# Editing a nanobody against an acyl carrier protein

The target is an acyl carrier protein from Phyllobacteriaceae.

Target sequence: MRNNTAHTHLDDSVSAVRQMVADILLMPVERVDCHCELAQLPDWDSIVHLTLLMVIEERTGTELDIRKLKSTSSVAEVARMLDRPAATLH

Starting nanobody, numbered sequentially along the chain: DVQLVESGGGVVQPGGSLRLSCVASGYSFSNGPVGWYRQAPGKEREKVAHIISGDITLYADSAKGRFTISRDESKNTVYLQMNSLRPEDTAAYYCRALIGPDRESYWGQGTLVTVSS

Predicted starting complex, target first:
């Protein structure tokens, strides 16, 4: 049984989502503010928003409810959604 | 050094087509994120199309249905096929990519597209 603590922490999820956003926006990851609303990031629009949902599913296997991922969410809030099983939240 | 070089711009009539190419040298795109942007005189630079890993594509509303982004990894090239061109598409078109060992953001120097009768 290997160490099970490292990659399930919120910090790991924040870093992953931050990198996804950086890739979609074609900007350096250090310029992605993790606490502002996604809609405040440069060039954010509805197509970028839907692309984030697709990238999350592709890279994590987690299908987020489109109604819960809002453009007013932050990177940190999206990361929190990835750390909770969808079946336990209604 | 990593360089991005665009080509394929020119003067076309409304309704015409052009295919832009962006060739990377010094490093492979390696299925990394690449985008096309444009800047018309007196306007801000705007996103036209992106292609990212898994060949997921996204398009600005102004391009949707008329433009297609694609890549050919064997030629280290990304394309923008532009159909049904309009005078409003007149702009300098730029390739942008995250590329290289540190995934740095690079811009090409641009290729000019003019749509007029």
């Amino acid at each position: 049984m290997r160490n099970n603590t490292a990659h399930t922490h919120l910090d790991d999820s924040v870093s992953a989502v931050r990198q996804m956003v950086a890739d979609i926006l074609l900007m350096p990851v250090e310029r992605v503010d993790c606490h502002c609303e996604l809609a405040q990031l440069p060039d954010w629009d509805s197509i970028v928003h839907l692309t984030l949902l697709m990238v999350i599913e592709e890279r994590t296997g987690t299908e987020l409810d489109i109604r819960k991922l809002k453009s007013t969410s932050s990177v940190a809030e999206v990361a929190r959604m990835l750390d909770r099983p969808a079946a336990t939240l209604h | 050094d990593v360089q991005l070089v665009e080509s394929g711009g020119g003067v076309v009539q409304p309704g015409g087509s052009l295919r832009l190419s962006c060739v990377a040298s010094g490093y492979s795109f390696s299925n990394g994120p690449v985008g096309w942007y444009r800047q018309a005189p007196g306007k801000e630079r705007e996103k036209v199309a992106h292609i990212i890993s898994g060949d997921i594509t996204l398009y600005a509303d102004s391009a949707k249905g008329r433009f297609t982004i694609s890549r050919d990894e064997s030629k280290n090239t990304v394309y923008l096929q532009m159909n049904s061109l309009r005078p409003e598409d007149t702009a300098a078109y730029y390739c942008r990519a995250l590329i290289g060992p540190d995934r740095e953001s690079y811009w090409g120097q641009g290729t000019l597209v003019t749509v007029s009768s």

All structures and binding outcomes here are computational predictions, and none has been measured in an experiment.

## Pro101Glu and Glu104Val

The first candidate has glutamate in place of Pro101 and valine in place of Glu104, two residues of the binder's CDR3 loop with no steady target contact. It is expected to be a weaker binder than the starting design, which is kept. No reliable pose emerges, and lost contacts offer no explanation, though removing a proline may loosen the loop.

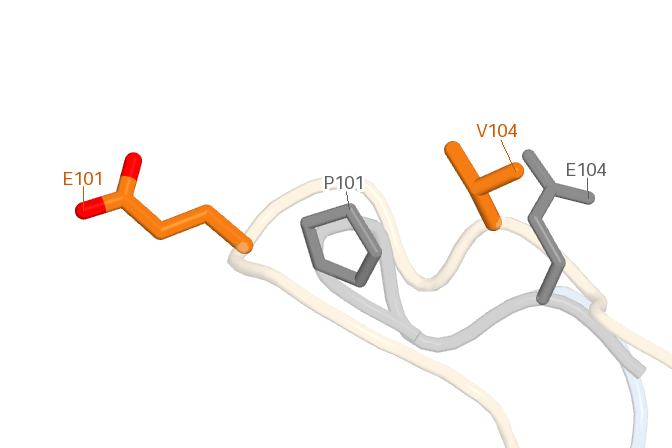
Pro101Glu and Glu104Val, with old side chains gray and new ones orange; target residues, blue in the close-ups, are too distant to appear here. Here and below, any dashes link polar atoms that lie close in one sampled model; the text counts only contacts that most of the models share.

## Pro33Tyr and Ser105Tyr

Tyrosine goes in place of both Pro33 in CDR1, which rests against target Asp23 and Leu26, and Ser105 in CDR3, which grazes that same leucine. We expect a weaker binder, so the starting design stays. The model cannot place this candidate with confidence; two added aromatic rings may crowd the space around target Leu26.

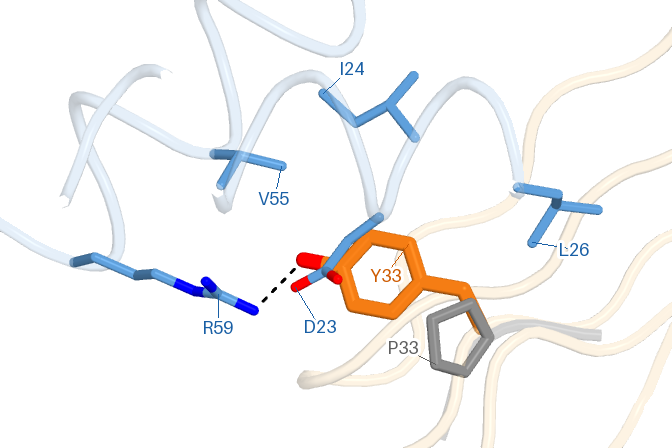
Pro33Tyr beside target Asp23, Ile24, Leu26, Val55 and Arg59.

## Ser53Asp and Ile56Pro

In CDR2, we have aspartate in place of Ser53, which hydrogen-bonds to target Arg59, and proline in place of Ile56, which lies against target Met54. This candidate is expected to be a weaker binder and is set aside. Its pose is uncertain. Aspartate could in principle pair with the arginine, but target Glu58 is nearby, and proline may distort the loop.

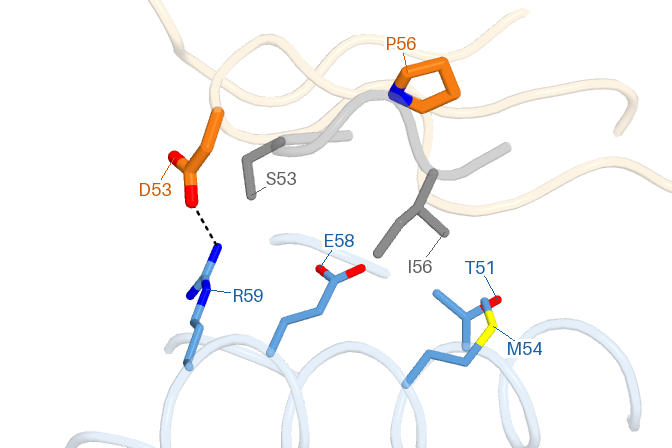
Ser53Asp and Ile56Pro with target Thr51, Met54, Glu58 and Arg59.

## Asp102Tyr and Glu104Val

This candidate carries tyrosine in place of Asp102 and valine in place of Glu104. Neither CDR3 acid touches the target steadily. A much stronger binder is expected, and it becomes the best design so far.

Tyr102 forms a backbone-to-backbone hydrogen bond with target Val29, while Val104 remains out of contact. Elsewhere, binder Lys47 now meets target Leu26, His50 bonds to the backbone of target Asp23, and the Pro101 backbone bonds to target Gln19. Shedding two negative charges may help CDR3 settle near the acidic Asp23, though neither edit can be credited alone.

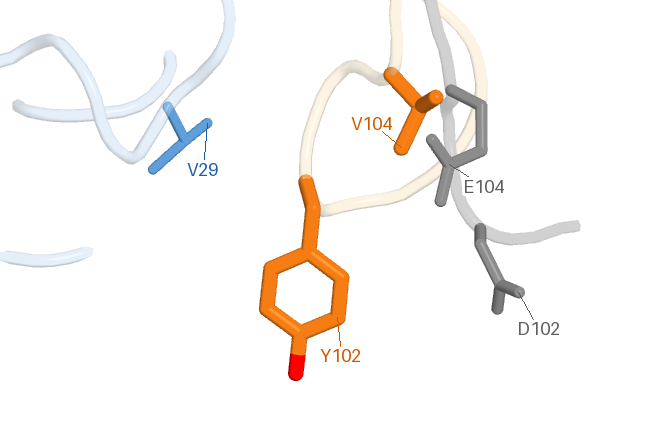
Asp102Tyr and Glu104Val in an overlay of the two binders, with target Val29.

## Pro33Lys and Ile56Arg

Next come lysine in place of Pro33, which sits against target Asp23, and arginine in place of Ile56, which now only brushes target Thr51, Val55 and Glu58. The candidate is expected to be a far weaker binder than the best design so far and is dropped. No dependable pose is found. Although both positive charges have acids nearby, long, flexible side chains may fit poorly where compact ones sat.

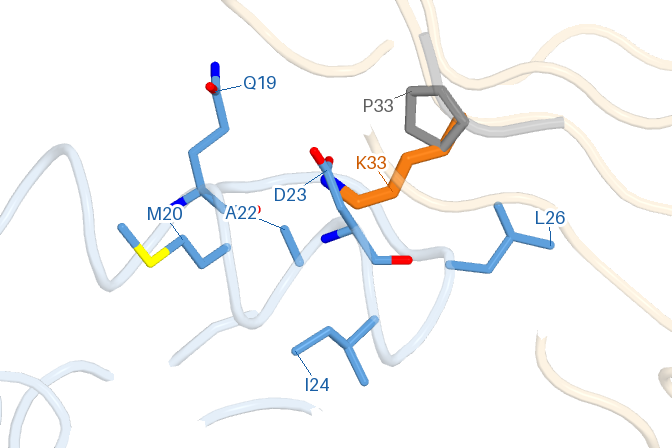
Pro33Lys superimposed near target Ala22, Asp23, Ile24 and Leu26.

## Pro33Glu and Pro101Tyr

Here the binder has glutamate in place of Pro33, next to target Asp23, and tyrosine in place of Pro101, whose backbone bonds to target Gln19. We expect a much weaker binder and keep neither edit. The pose is unresolved. Glutamate could be repelled by Asp23, but since aromatic and basic replacements at position 33 also accompany losses, proline's size and rigidity may matter more than charge.

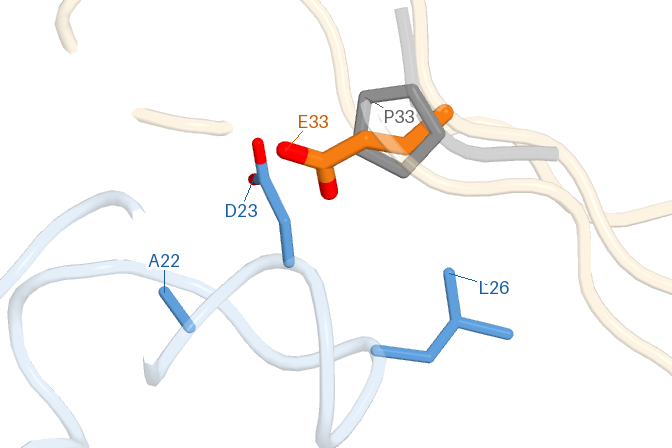
Pro33Glu superimposed beside target Ala22, Asp23 and Leu26.

## Gly35Glu and Arg103Leu

Glutamate stands in place of Gly35, a CDR1 residue just touching target Leu26, and leucine in place of Arg103. This CDR3 arginine hydrogen-bonds to target Gln19, lies against Gln19 and Val29, and forms a salt bridge with Asp23. A far weaker binder is expected, so the candidate is discarded. It has no trustworthy pose. Leucine cannot supply arginine's polar bonds, and glutamate may put a charge against a hydrophobic surface.

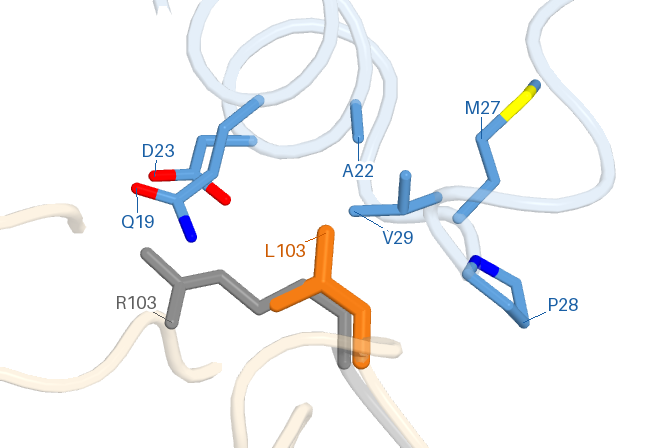
Arg103Leu superimposed near target Gln19, Asp23, Pro28 and Val29.

## Ile56Met and Leu98Lys

The edits are methionine in place of Ile56, lightly touching target Thr51, Val55 and Glu58, and lysine in place of Leu98, a CDR3 residue nestled against target Leu26 and Met27. The result is expected to be a much weaker binder and is not kept. The model settles on no clear pose. Lysine may spoil a close nonpolar fit, although the methionine could also contribute.

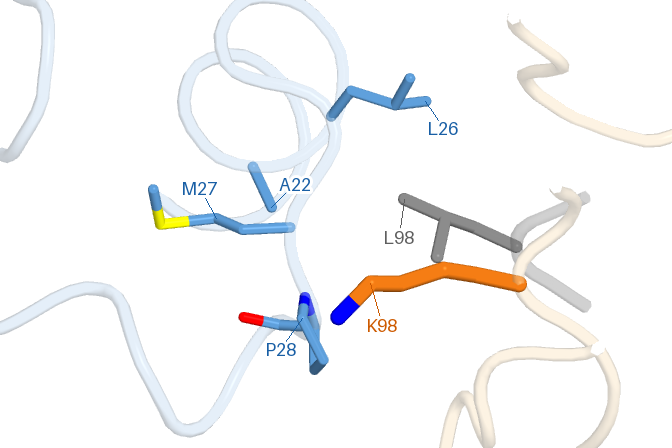
Leu98Lys superimposed beside target Ala22, Leu26, Met27 and Pro28.

## Ile52Leu and Arg96Asn

Now we have leucine in place of Ile52, which contacts target Asp23 from CDR2, and asparagine in place of Arg96, which hydrogen-bonds from CDR3 to the backbone of target Leu26. This candidate is expected to be a stronger binder and takes over as the best design so far.

Leu52 reaches target Ile24 as well as Asp23. Asn96 only skims target Leu26, but Tyr37 in the binder's framework now bonds to that residue's backbone, and binder Lys47 gains a salt bridge with target Asp43. The smaller asparagine may make room for Tyr37 while leucine's branching improves packing; the two effects cannot be separated.

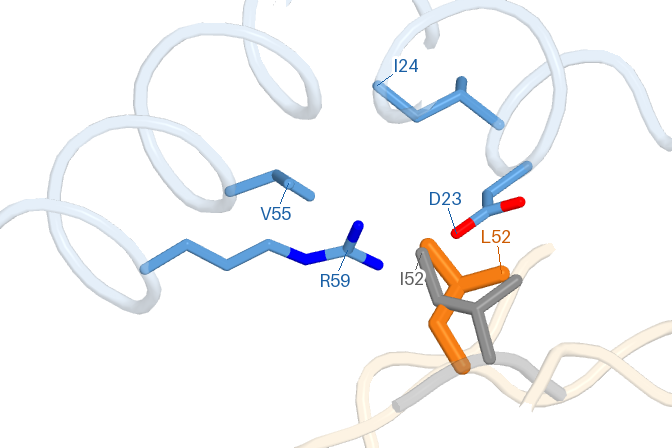
Ile52Leu with target Asp23, Ile24, Val55 and Arg59.

## Ile56Met and Leu98Ile

This candidate puts methionine in place of Ile56, now resting on target Met54, and isoleucine in place of Leu98, which contacts target Leu26 and Met27. We expect a far weaker binder, and the best design so far stands. No convincing pose is obtained. Both edits preserve hydrophobic character, suggesting that shape matters at one or both positions.

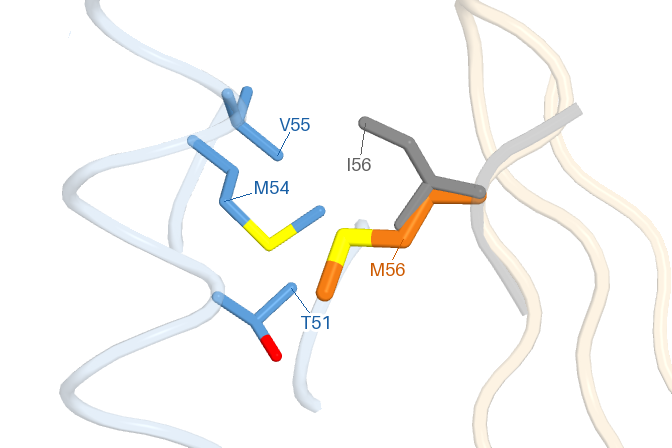
Ile56Met superimposed near target Thr51, Met54 and Val55.

## Pro33Ile and Ser53His

The binder receives isoleucine in place of Pro33, which lies against target Asp23 and Leu26, and histidine in place of Ser53, now at the fringe of target Glu58 and Arg59. It is expected to be a much weaker binder, so both edits are dropped. Its placement is uncertain. Even a nonpolar side chain may not reproduce proline's fit, though histidine's bulk is another possible cause.

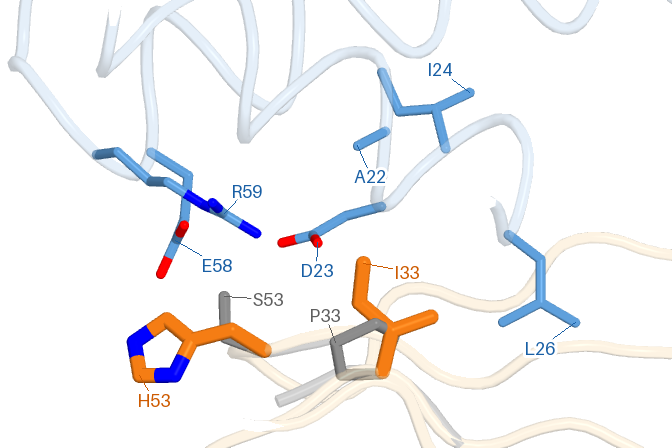
Pro33Ile and Ser53His superimposed near target Asp23, Leu26, Glu58 and Arg59.

## Asn31Asp and Asp55Gly

Aspartate goes in place of Asn31 in CDR1, and glycine in place of Asp55 in CDR2. Neither original residue has a lasting target contact. A stronger binder is expected, making this the best design so far. The new residues also lack steady contacts, so the interface does not explain the gain; loop shape or charge distribution may be involved.

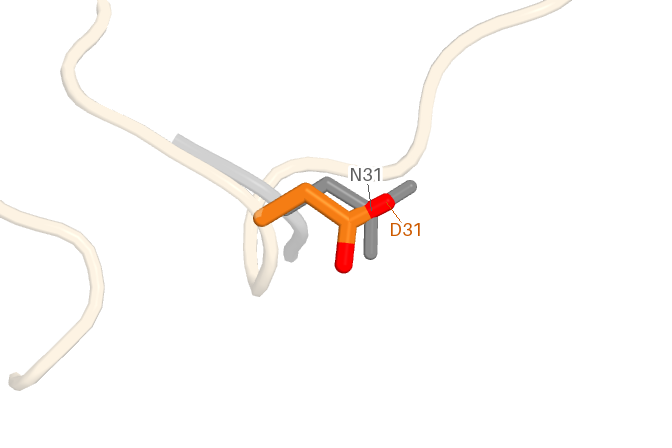
Asn31Asp, with no target residue near enough to draw.

## Leu98Ile and Tyr102Gly

Within CDR3, we have isoleucine in place of Leu98, which meets target Leu26 and Met27, and glycine in place of Tyr102, whose backbone bonds to that of target Val29. The candidate is expected to be a far weaker binder and is set aside. No firm pose results. Glycine can still make a backbone bond but may leave the loop too mobile, and isoleucine's branch near the backbone may alter packing.

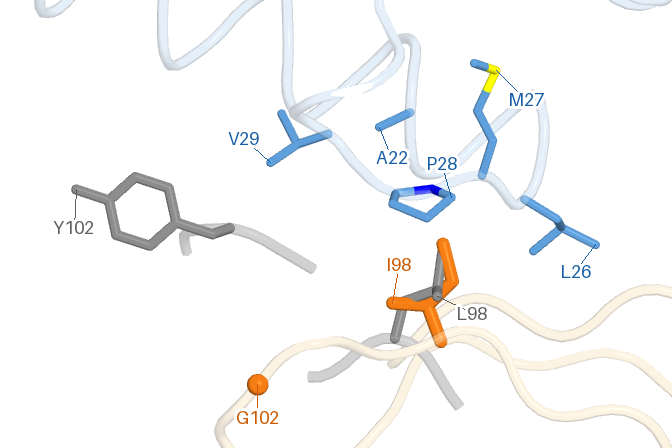
Leu98Ile and Tyr102Gly with target Leu26, Met27, Pro28 and Val29.

## Leu52Phe and Tyr102Phe

Phenylalanine appears in place of both Leu52, which contacts target Asp23 and Ile24, and Tyr102, the backbone partner of target Val29. We expect a much weaker binder and keep neither edit. Both phenylalanines retain those contacts, which leaves the loss unexplained. Extra bulk at position 52 or the missing hydroxyl at 102 could matter.

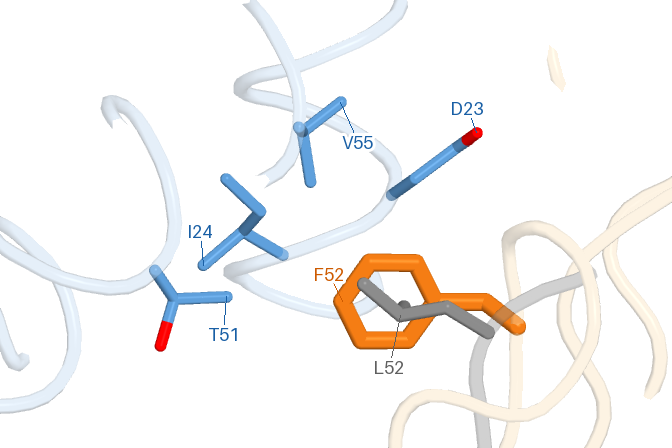
Leu52Phe beside target Asp23, Ile24, Thr51 and Val55.

## His50Lys and Gly100Leu

This candidate has lysine in place of His50 and leucine in place of Gly100. From CDR2, His50 hydrogen-bonds to the backbone of target Asp23 and Ile24 and leans on Leu26; Gly100, in CDR3, grazes target Gln19. A far weaker binder is expected, and the edits are discarded. The pose is unreliable. Lysine can donate hydrogen bonds but probably lacks the geometry of histidine's ring, while leucine may strain the CDR3 turn.

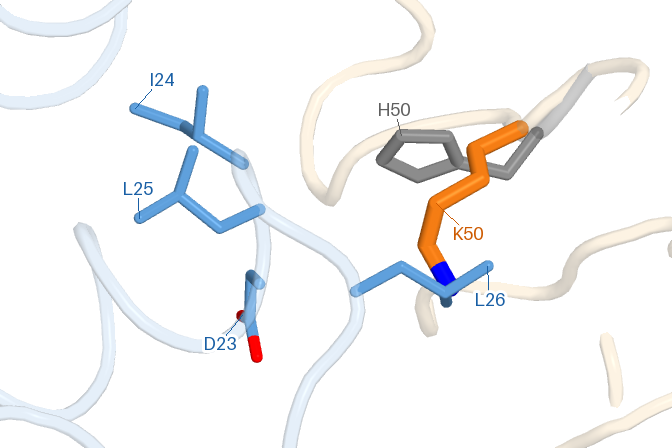
His50Lys superimposed near target Asp23, Ile24, Leu25 and Leu26.

## His50Ile and Leu52Lys

Isoleucine comes in place of His50, which bonds to the backbone of target Asp23 and Ile24, and lysine in place of Leu52, which packs against the same pair. The candidate is expected to be a much weaker binder and is not carried forward. It cannot be positioned confidently. Isoleucine's side chain makes no hydrogen bonds, and lysine may be poorly accommodated beside the hydrophobic target Ile24.

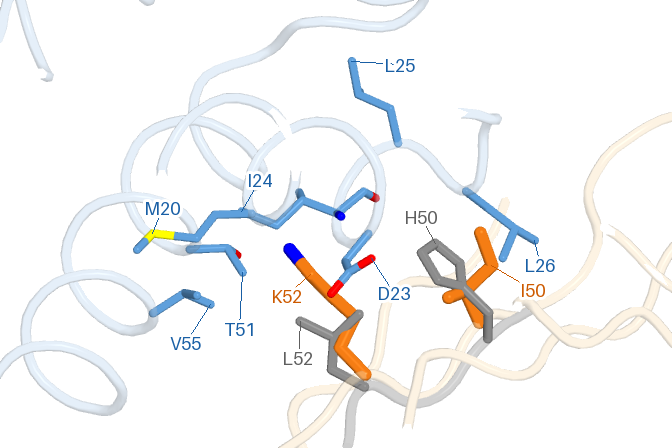
His50Ile and Leu52Lys superimposed near target Asp23, Ile24, Leu26 and Val55.

## Gly54Asn and Arg103Leu

Here asparagine is in place of Gly54, a CDR2 residue brushing target Glu58, and leucine is in place of Arg103. The arginine bonds to target Gln19 and Asp23 and lies along Pro28 and Val29, although it also approaches the like-charged Arg59. We expect a far weaker binder, so the best design so far stays.

The binder adopts a different pose, with Leu103 against target Val55, Glu58 and Arg59, and Asn54 just reaching target Gly61. That shift suggests Arg103 helps hold the earlier orientation, though the asparagine may share responsibility.

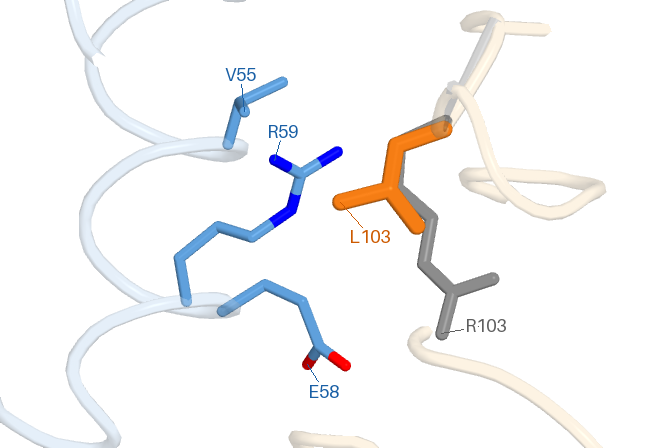
Arg103Leu in an overlay of the two binders, with target Val55, Glu58 and Arg59.

## Ile56Tyr and Arg103Leu

The candidate combines tyrosine in place of Ile56, which touches target Met54, with leucine in place of Arg103, the partner of target Gln19, Asp23, Pro28 and Val29. It is expected to be a much weaker binder and is dropped. No clear pose appears. Arg103Leu has now accompanied a large loss with three different companion edits, which points to the arginine's polar bonds without isolating them.

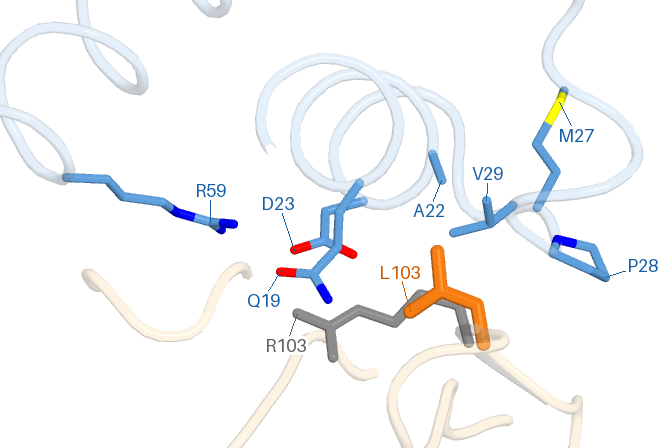
Arg103Leu superimposed near target Gln19, Asp23, Val29 and Arg59.

## His50Asp and Leu98Met

We have aspartate in place of His50, the hydrogen-bond partner of the target backbone at Asp23 and Ile24, and methionine in place of Leu98, which rests on target Leu26 and Met27. A far weaker binder is expected, and neither edit is kept. The pose is again uncertain. Aspartate cannot normally donate a hydrogen bond to backbone carbonyls, and flexible methionine may not match leucine's shape.

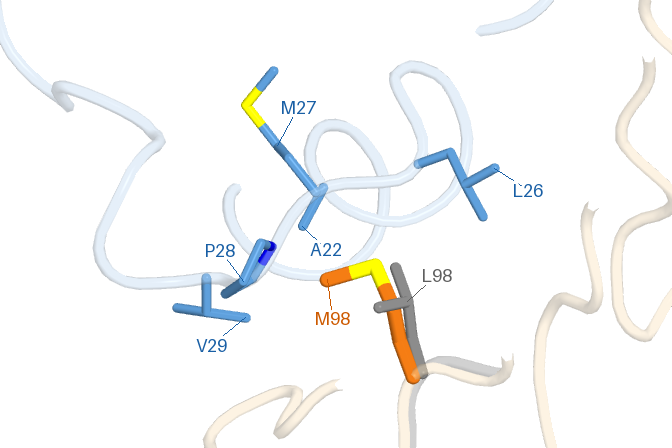
Leu98Met superimposed beside target Ala22, Leu26, Met27 and Pro28.

## The final design and what the target wants

The best design overall carries Asn31Asp, Ile52Leu, Asp55Gly, Arg96Asn, Asp102Tyr and Glu104Val. Its interface is modeled with confidence, and it is expected to be a much stronger binder than the starting design.

Final sequence: DVQLVESGGGVVQPGGSLRLSCVASGYSFSDGPVGWYRQAPGKEREKVAHILSGGITLYADSAKGRFTISRDESKNTVYLQMNSLRPEDTAAYYCNALIGPYRVSYWGQGTLVTVSS

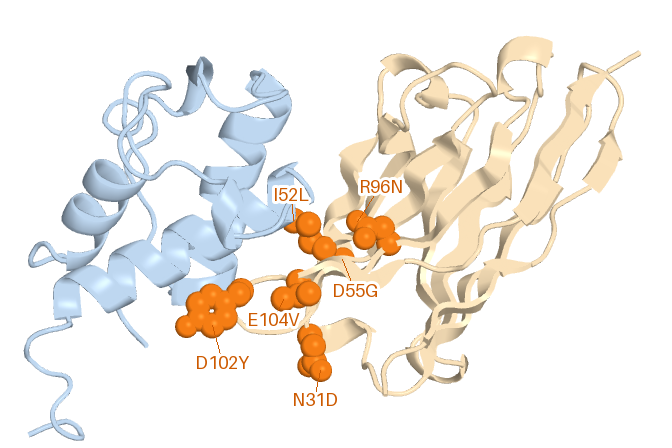
The final complex, with the target pale blue, the binder pale orange and the side chains changed from the start as orange spheres.

The predictions favor a close fit around the target's loop residue Leu26, which binder Pro33, Tyr37, Lys47, His50 and Leu98 surround. They favor compact proline at 33 and leucine at 52 and 98, with Ile56 meeting target Met54. Exposed target backbone calls for well-placed hydrogen bonds: from binder His50 to Asp23 and Ile24, from Lys47 to Leu25, from Tyr37 to Leu26, and from the Tyr102 backbone to Val29. Positive side chains suit binder positions 103 and 47, which pair with target Asp23 and Asp43, respectively, while Arg103 and the Pro101 backbone engage target Gln19.

Since all edits came in pairs, these preferences remain inferences. The predictions favor uncharged residues at binder positions 102 and 104 and a smaller side chain than arginine at 96. They argue against removing Arg103 or His50, against adding bulk or charge around target Leu26, and against treating hydrophobic side chains as interchangeable.